Substitutions in an antibody Fv against a bacterial cytoplasmic protein

The target was a bacterial cytoplasmic protein: MDKNDWRLTNQEKYLFGKTLTLKKFIPTKTDHEHCEFCWQKIVDENHPDIIREAYTTNDEYYWVCPDCYNDFKEMFKWK

The starting Fv, numbered sequentially along each chain, was: VH: QVQLQESGGDLVKPGGSLRLSCAASGFTFSDYGMNWVRQAPGKGLEWLSSIDPRGDLINYADSVKGRFTISRDNAKNSLYLQMNSLRAEDTAVYYCARGHDSSRKGFVLAYWGQGTLVTVSS VL: QSALTQPPSASGSPGQSVTISCTGTSSNSHFLDYISWYQQHPGKAPKLMIYELSERPSGVPDRFSGSKSGNTASLTVSGLQAEDEADYFCSSMENPGMAVFGGGTKLTVL

The predicted pose of the binder on its target:
Amino acid sequence: MDKNDWRLTNQEKYLFGKTLTLKKFIPTKTDHEHCEFCWQKIVDENHPDIIREAYTTNDEYYWVCPDCYNDFKEMFKWK
Amino acid sequence: QVQLQESGGDLVKPGGSLRLSCAASGFTFSDYGMNWVRQAPGKGLEWLSSIDPRGDLINYADSVKGRFTISRDNAKNSLYLQMNSLRAEDTAVYYCARGHDSSRKGFVLAYWGQGTLVTVSS
Amino acid sequence: QSALTQPPSASGSPGQSVTISCTGTSSNSHFLDYISWYQQHPGKAPKLMIYELSERPSGVPDRFSGSKSGNTASLTVSGLQAEDEADYFCSSMENPGMAVFGGGTKLTVL
Repeated sequence: MDKNDWRLTNQEKYLFGKTLTLKKFIPTKTDHEHCEFCWQKIVDENHPDIIREAYTTNDEYYWVCPDCYNDFKEMFKWK
Repeated sequence: QVQLQESGGDLVKPGGSLRLSCAASGFTFSDYGMNWVRQAPGKGLEWLSSIDPRGDLINYADSVKGRFTISRDNAKNSLYLQMNSLRAEDTAVYYCARGHDSSRKGFVLAYWGQGTLVTVSS
Repeated sequence: QSALTQPPSASGSPGQSVTISCTGTSSNSHFLDYISWYQQHPGKAPKLMIYELSERPSGVPDRFSGSKSGNTASLTVSGLQAEDEADYFCSSMENPGMAVFGGGTKLTVL
């Protein structure tokens, strides 16, 4: 794995091999989330530069933006 | 009200070990990321380690990686720092800090304890 | 990895505005929108003053503001008061969840 990518730390310890599903973010406890890799905001706002959908775990706890999903899905074996 | 209380600071010799604790109250501990930050006498702040609410994402500064271990016990509302192979440069006040509500992953440090002093000296 | 760079000191007279800079490296450039600022009085724990570049926590006066230009974030304290005399630290990430602090700036109120 390319350990020099600025987006990578220790995410393999909790995201490797997980099932990630594209979902719309629905604010419940917070008004936004962050991509686990690039930290880009994921919000429920209708604006061209804003991400409203991203890949998430079954319990919707961890989120991955579409660009980082595509970049890392082979490395992390996401299903 | 949010309270964080560090304990376990002591005088130890180089090469020794010490375990710090941080007791949390006034909030749902398991919803928040926690951090350890230290400050050597007369010096700036140095972030040491973070642990996310579930204990899944753990990170260390290079200065302590391999010597210090962060952990949490959500049932006891407690954060820990196990410090091994202590050196003179580890002498500092050690703070525990809670992440901000806007990011449960813990690097924006909204609440701080009062600190506990660790002195490493022969 | 280089730390965030702050001037070691800054000063201003009561009622003036003062700006404290926090300059990142290439490794910090991805996170300049997530800069936090902390105030620390002698013998006290740090207090969060600004997060996410420009957001103020509840209880922080609006004379504290954050901004950026290029690779430099700035804390501006307007209407300078004696109690603003303190150390100020910026903080950012190097990687997701890997925080760093600037070296700190001692603000003196003249």

All structures and effects on binding were computed predictions, not measurements.

The first mutant carried H:N59->Y (H: and L: mark the binder's heavy and light chains; target residues have no prefix). The CDR-H2 asparagine had hydrogen-bonded to N10. The mutant was predicted to roughly match the starting design, which remained the reference, the best design so far. The tyrosine only grazed T9, and the links from H:K105 to E33 and from L:N95 to the W6 backbone disappeared, apparently at little cost.

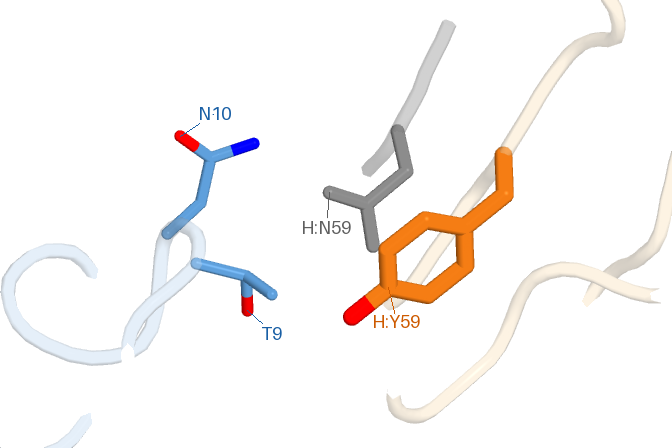
H:N59->Y near T9 and N10, with the old side chain in gray, the new one in orange and target residues in blue. In every panel, a dashed line is a polar contact in that particular model; the discussion ignores those that don't recur across predictions.

L:Y34->F was paired with L:M93->F. The CDR-L1 tyrosine had rested against target H34 and W39 and hydrogen-bonded to the W39 backbone, while the CDR-L3 methionine also touched W39. Predicted binding afterward was about the same, and the pair was not kept. Each phenylalanine lay against W39, suggesting that covering this ring mattered more than the tyrosine hydroxyl.

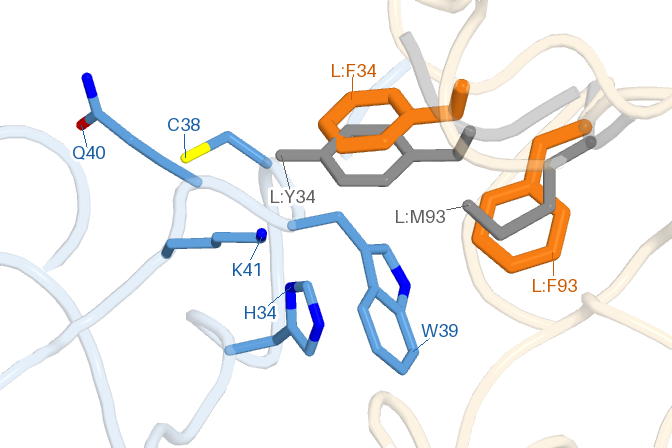
L:Y34->F and L:M93->F with target H34, W39 and nearby residues.

H:D56->R reversed the charge of a CDR-H2 aspartate that had touched Y14 and Y62 and hydrogen-bonded to the latter. Its computed effect was to weaken binding. The arginine formed a salt bridge with D59 but left the tyrosines, and the new ion pair probably did not repay that loss.

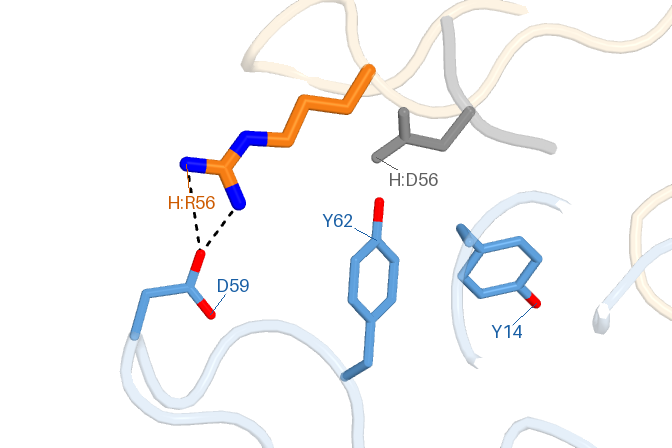
H:D56->R with Y14, D59 and Y62.

The next mutant combined H:R54->K in CDR-H2 with H:D101->Q in CDR-H3. The arginine had paired with D59 and lain against Y61, whereas the aspartate had no persistent contact. Once these were introduced, the Fv became a weaker binder in the prediction. The lysine kept the arginine's partners and the glutamine merely brushed T30, so the contacts did not explain the decline.

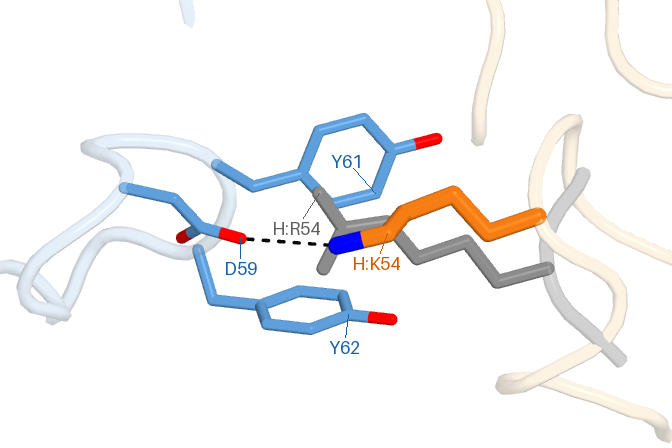
H:R54->K with D59, Y61 and Y62.

H:P53->G and H:D56->S altered CDR-H2, where the proline had leaned on Y61 and the aspartate had engaged Y14 and Y62. The pair left the modelled interaction about as strong as before and was not retained. The glycine backbone hydrogen-bonded to Y61, the serine preserved the Y14 contact and the bond to Y62, and H:D52 and H:R54 settled against Y62. A neutral hydroxyl thus seemed an adequate stand-in for the carboxylate in this setting.

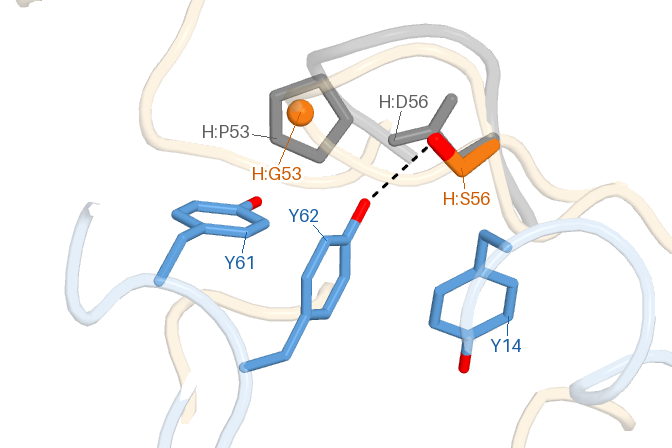
H:P53->G and H:D56->S with Y14, Y61 and Y62.

H:P53->R and H:D56->E replaced the same proline on Y61 and the same aspartate beside Y14 and Y62. This mutant was predicted to outperform the reference and took its place. The arginine lay against Y61, and the glutamate kept the hydrogen bond to Y62 without the aspartate's packing. In CDR-H3, H:R104 gained a salt bridge with E36 and contact with Y62, while H:S102 lost its bond to target H32 and H:K105 its pairing with E33. The benefit may have come partly from this rearrangement, and neither substitution could be credited alone.

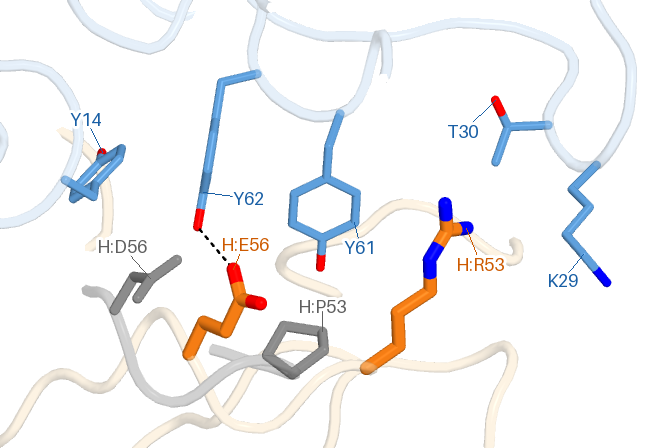
H:P53->R and H:D56->E with Y14, K29, T30, Y61 and Y62.

On that background, H:D52->E and H:R53->S changed CDR-H2 residues that had held Y61, by a hydrogen bond and by packing respectively. Computed binding after the change was weaker. The glutamate bonded to and rested on Y62, and the serine bonded to Y61. Neighbouring residues gained contacts with N10 and Y14, while L:N95 left T9. Losing the arginine might have mattered, but glycine at H:53 had been tolerated in another pairing, so the cause remained unclear.

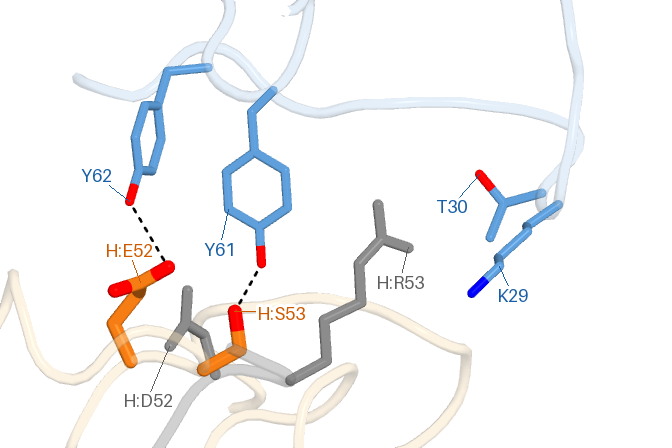
H:D52->E and H:R53->S with K29, T30, Y61 and Y62.

H:S102->T came with L:H30->L. The CDR-H3 serine had only skimmed K29 and T30, while the CDR-L1 histidine had packed against W6 and hydrogen-bonded to it. Their predicted effect was to weaken binding. The threonine found no lasting partner, the leucine moved to Q40, and L:F31 came off W39, although L:P96 reached W6. A disturbed grip on the target's tryptophans was a plausible cause.

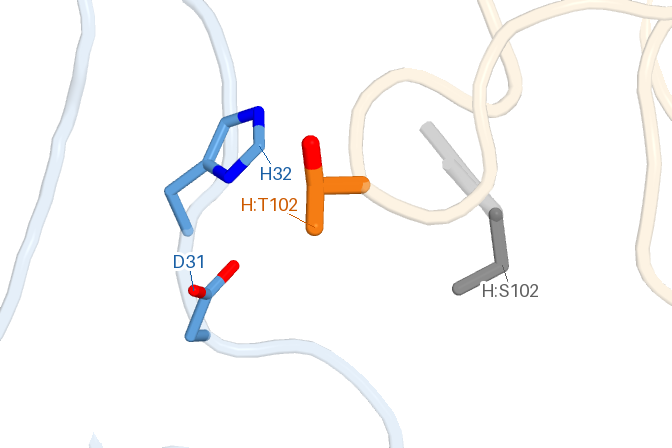
H:S102->T near target D31 and H32, with the old binder superimposed on the new pose.

H:R54->L and H:R104->L exchanged arginines for leucines. H:R54 had engaged D59 and Y61. H:R104 had formed salt bridges with E33 and E36, bonded to the Y61 backbone and touched Y61 and Y62. With these substitutions, the Fv was expected to be a weaker binder. H:L54 held no steady contact and H:L104 reached only T30. H:R53 and H:K105 picked up D59 and E33, and H:D52 switched from Y61 to Y62 as H:E56 let go. Leucine cannot pair with carboxylates, and the neighbours apparently compensated incompletely.

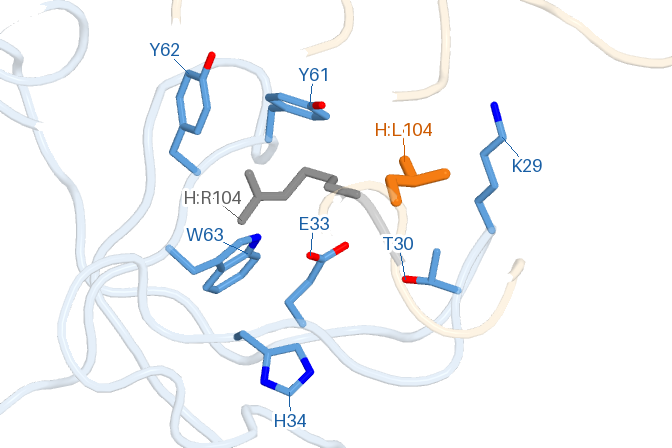
H:R104->L with T30, E33, Y61, Y62 and surrounding residues.

In CDR-L3, L:M93->I and L:N95->I replaced a methionine on W39 and an asparagine that had touched T9 and bonded to the W6 backbone. The pair weakened the predicted interaction. The isoleucines kept the packing on W39 and T9 but not the hydrogen bond, while L:Y34 gained a bond to the K41 backbone and L:P96 touched T9. The W6 bond had vanished at little cost in the first mutant, so a poor fit of the branched side chains was another possible explanation.

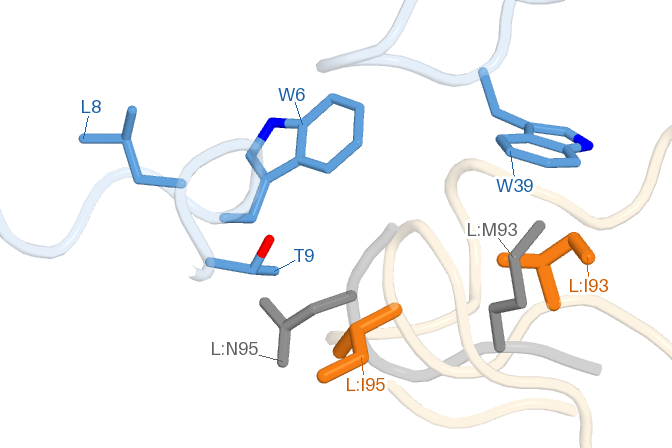
L:M93->I and L:N95->I with target W6, L8, T9 and W39.

H:R54->M and H:K105->Q removed the arginine at D59 and Y61 and a CDR-H3 lysine that had paired with E36 and lain along W39. This set was computed to underperform the reference. H:M54 stayed on Y61, and both it and H:R53 made backbone hydrogen bonds to that residue, but the glutamine had no stable contact. The missing salt bridges were a likely cost, though their shares could not be separated.

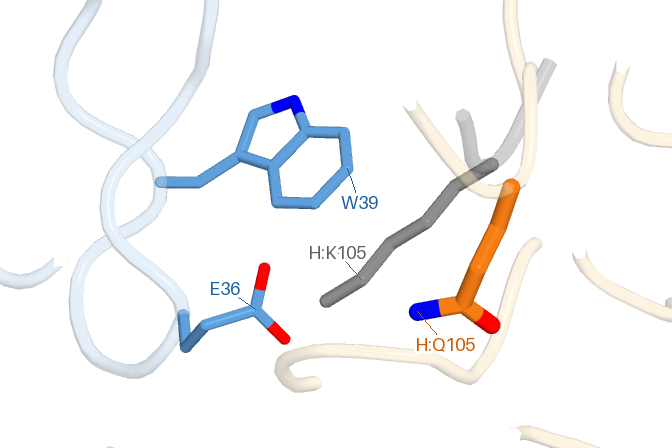
H:K105->Q with E36 and W39.

H:E56->K was combined with L:F31->W. The glutamate had bonded to Y62, and the CDR-L1 phenylalanine had touched W6 and W39. Predicted binding afterward was far weaker. The lysine hardly reached Y61 and Y62. The tryptophan kept the old partners and added C38, but L:N95 lost W6 and T9, and L:P96 lost R7. A positive residue at H:56 again looked unsuitable, and the larger ring may also have displaced CDR-L3.

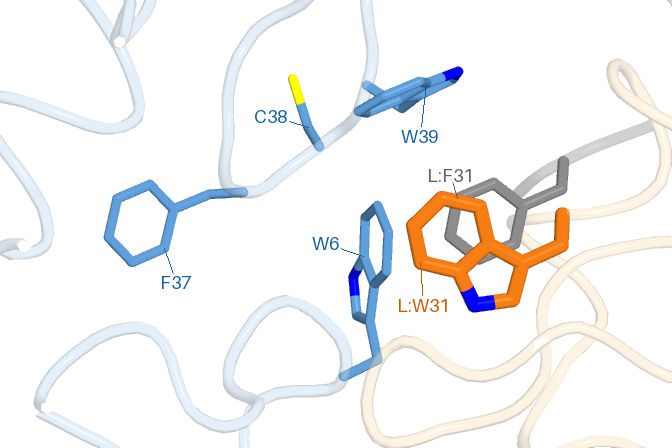
L:F31->W with W6, F37, C38 and W39.

L:H30->F changed only the histidine that had rested on and hydrogen-bonded to W6. Its modelled effect was to weaken binding. The phenylalanine settled on C38, W39 and Q40 instead, and H:R104 lost its hold on E36 and Y61, despite gains elsewhere at N10, T30 and W6. Like leucine, this nonpolar replacement left W6, suggesting that the polar imidazole helped position the loop.

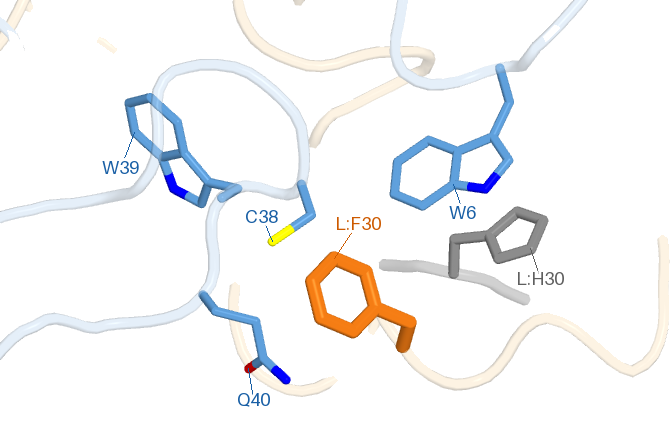
L:H30->F with W6, C38, W39 and Q40.

H:L57->V shortened a CDR-H2 leucine on Y14, and L:G97->N added a side chain at a CDR-L3 position that had made no lasting contact. Once both were introduced, the Fv became a tighter predicted binder and the new reference. The valine touched Y14 and Y62. The asparagine lay against T9 and hydrogen-bonded to its backbone and to Y14. These additions seemed to outweigh the loss of H:F107 from W39 and of the bond between L:N95 and W6, although neither substitution was tested alone.

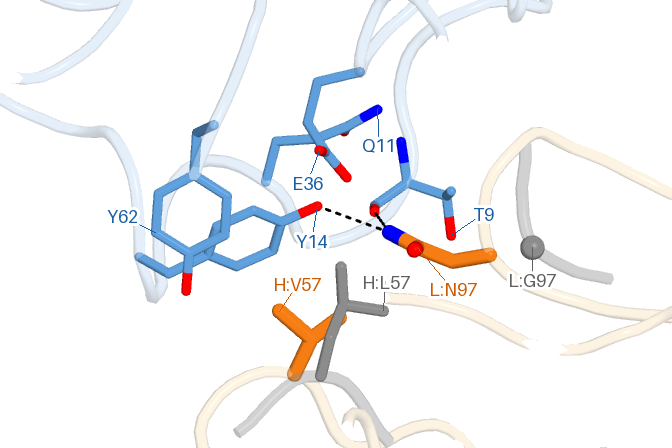
H:L57->V and L:G97->N with T9, Q11, Y14, E36 and Y62.

H:K105->G removed the side chain that had paired with E36 and rested on W39. It strengthened the computed interaction and was carried forward in the reference. The glycine scarcely touched W39, and H:R104 lost its salt bridge with E33 and its bond to the Y61 backbone, so the contacts did not account for the gain. Glycine may have relieved crowding or backbone strain in CDR-H3, which the glutamine tried earlier would have been less able to do.

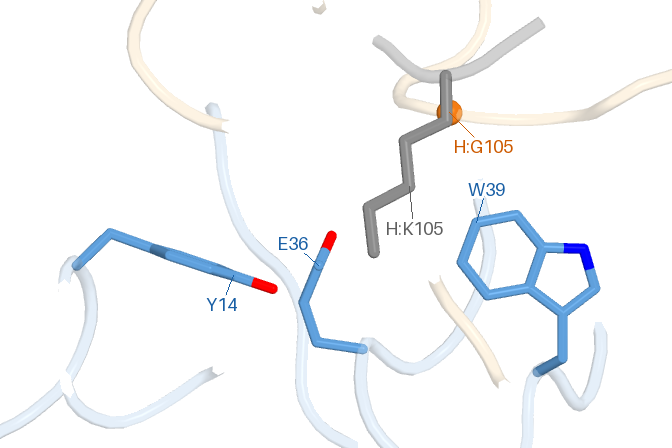
H:K105->G with Y14, E36 and W39.

H:S103->D placed a carboxylate where a CDR-H3 serine had sat against target H32. The mutant was predicted to fall short of the reference. The aspartate made no consistent contact, and L:N97 traded its T9 packing and Y14 bond for W39, while H:I58 and L:N95 regained bonds to N10 and W6. An added negative charge perhaps suited this acidic stretch of the target poorly.

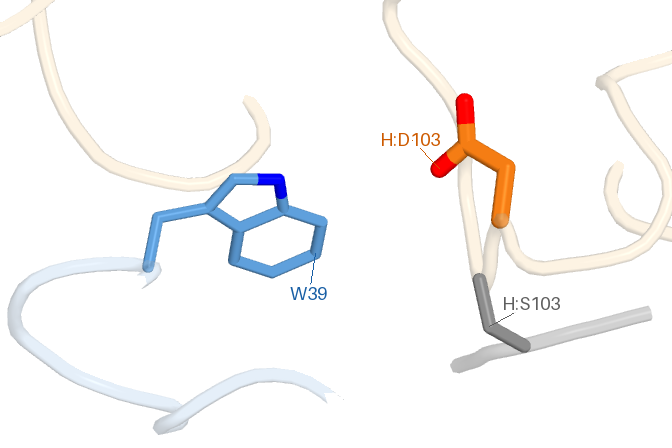
H:S103->D with W39, the old binder overlaid on the new pose.

L:M98->I changed a CDR-L3 methionine that had no regular contact with the target. Expected binding afterward was about the same, and the reference stood. The isoleucine also stayed out of contact, which probably explained the indifference.

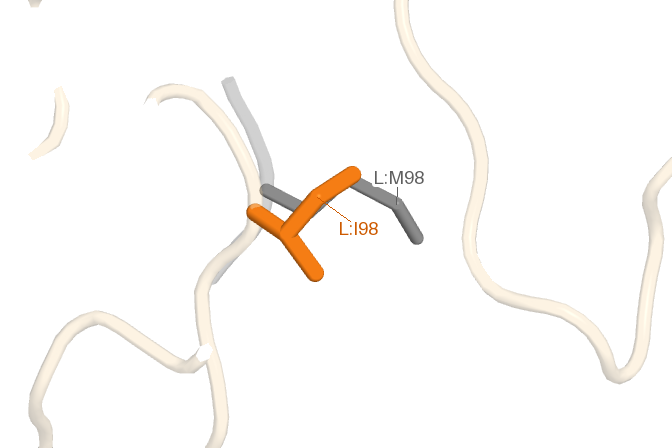
L:M98->I, with no target residue near enough to be drawn.

The best design overall carried H:P53->R, H:D56->E, H:L57->V, H:K105->G and L:G97->N. It was predicted to bind far better than the starting Fv, and its interface was modelled with confidence. Its sequence was: VH: QVQLQESGGDLVKPGGSLRLSCAASGFTFSDYGMNWVRQAPGKGLEWLSSIDRRGEVINYADSVKGRFTISRDNAKNSLYLQMNSLRAEDTAVYYCARGHDSSRGGFVLAYWGQGTLVTVSS VL: QSALTQPPSASGSPGQSVTISCTGTSSNSHFLDYISWYQQHPGKAPKLMIYELSERPSGVPDRFSGSKSGNTASLTVSGLQAEDEADYFCSSMENPNMAVFGGGTKLTVL

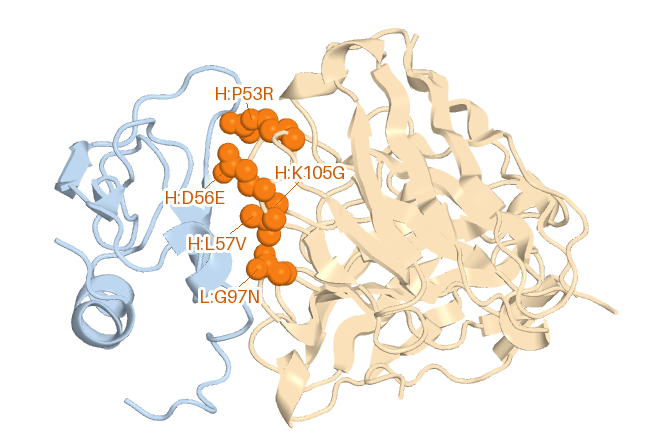
The final complex, with the target in pale blue, the binder in pale orange and side chains that differ from the start as orange spheres.

The predictions favored a CDR-H2 fitted around the target's tyrosines, with H:D52 bonded to Y61, arginines at H:53 and H:54 lying against it, a hydrogen-bond acceptor for Y62 at H:56, and a compact hydrophobic residue at H:57 touching Y14 and Y62. They also favored matched charges: H:R54 with D59, H:R104 with E36, H:D31 with K29 and L:E52 with K41. On the light chain, they favored histidine at L:30 on W6, aromatic or methionine cover for W39 from L:31, L:34 and L:93, and L:P96 against R7 and F37. Asparagines at L:95 and L:97 sat on T9, the latter bonding to N10 and Y14 in the final model. At H:105, glycine was preferred even to a salt-bridging lysine.

The predictions argued against a positive residue at H:56, aspartate at H:103 and nonpolar replacements for L:H30. Replacing H:R54 or H:R104, enlarging H:D52 or L:F31, and placing isoleucines at L:93 and L:95 also looked unfavorable, though that evidence came only from paired substitutions.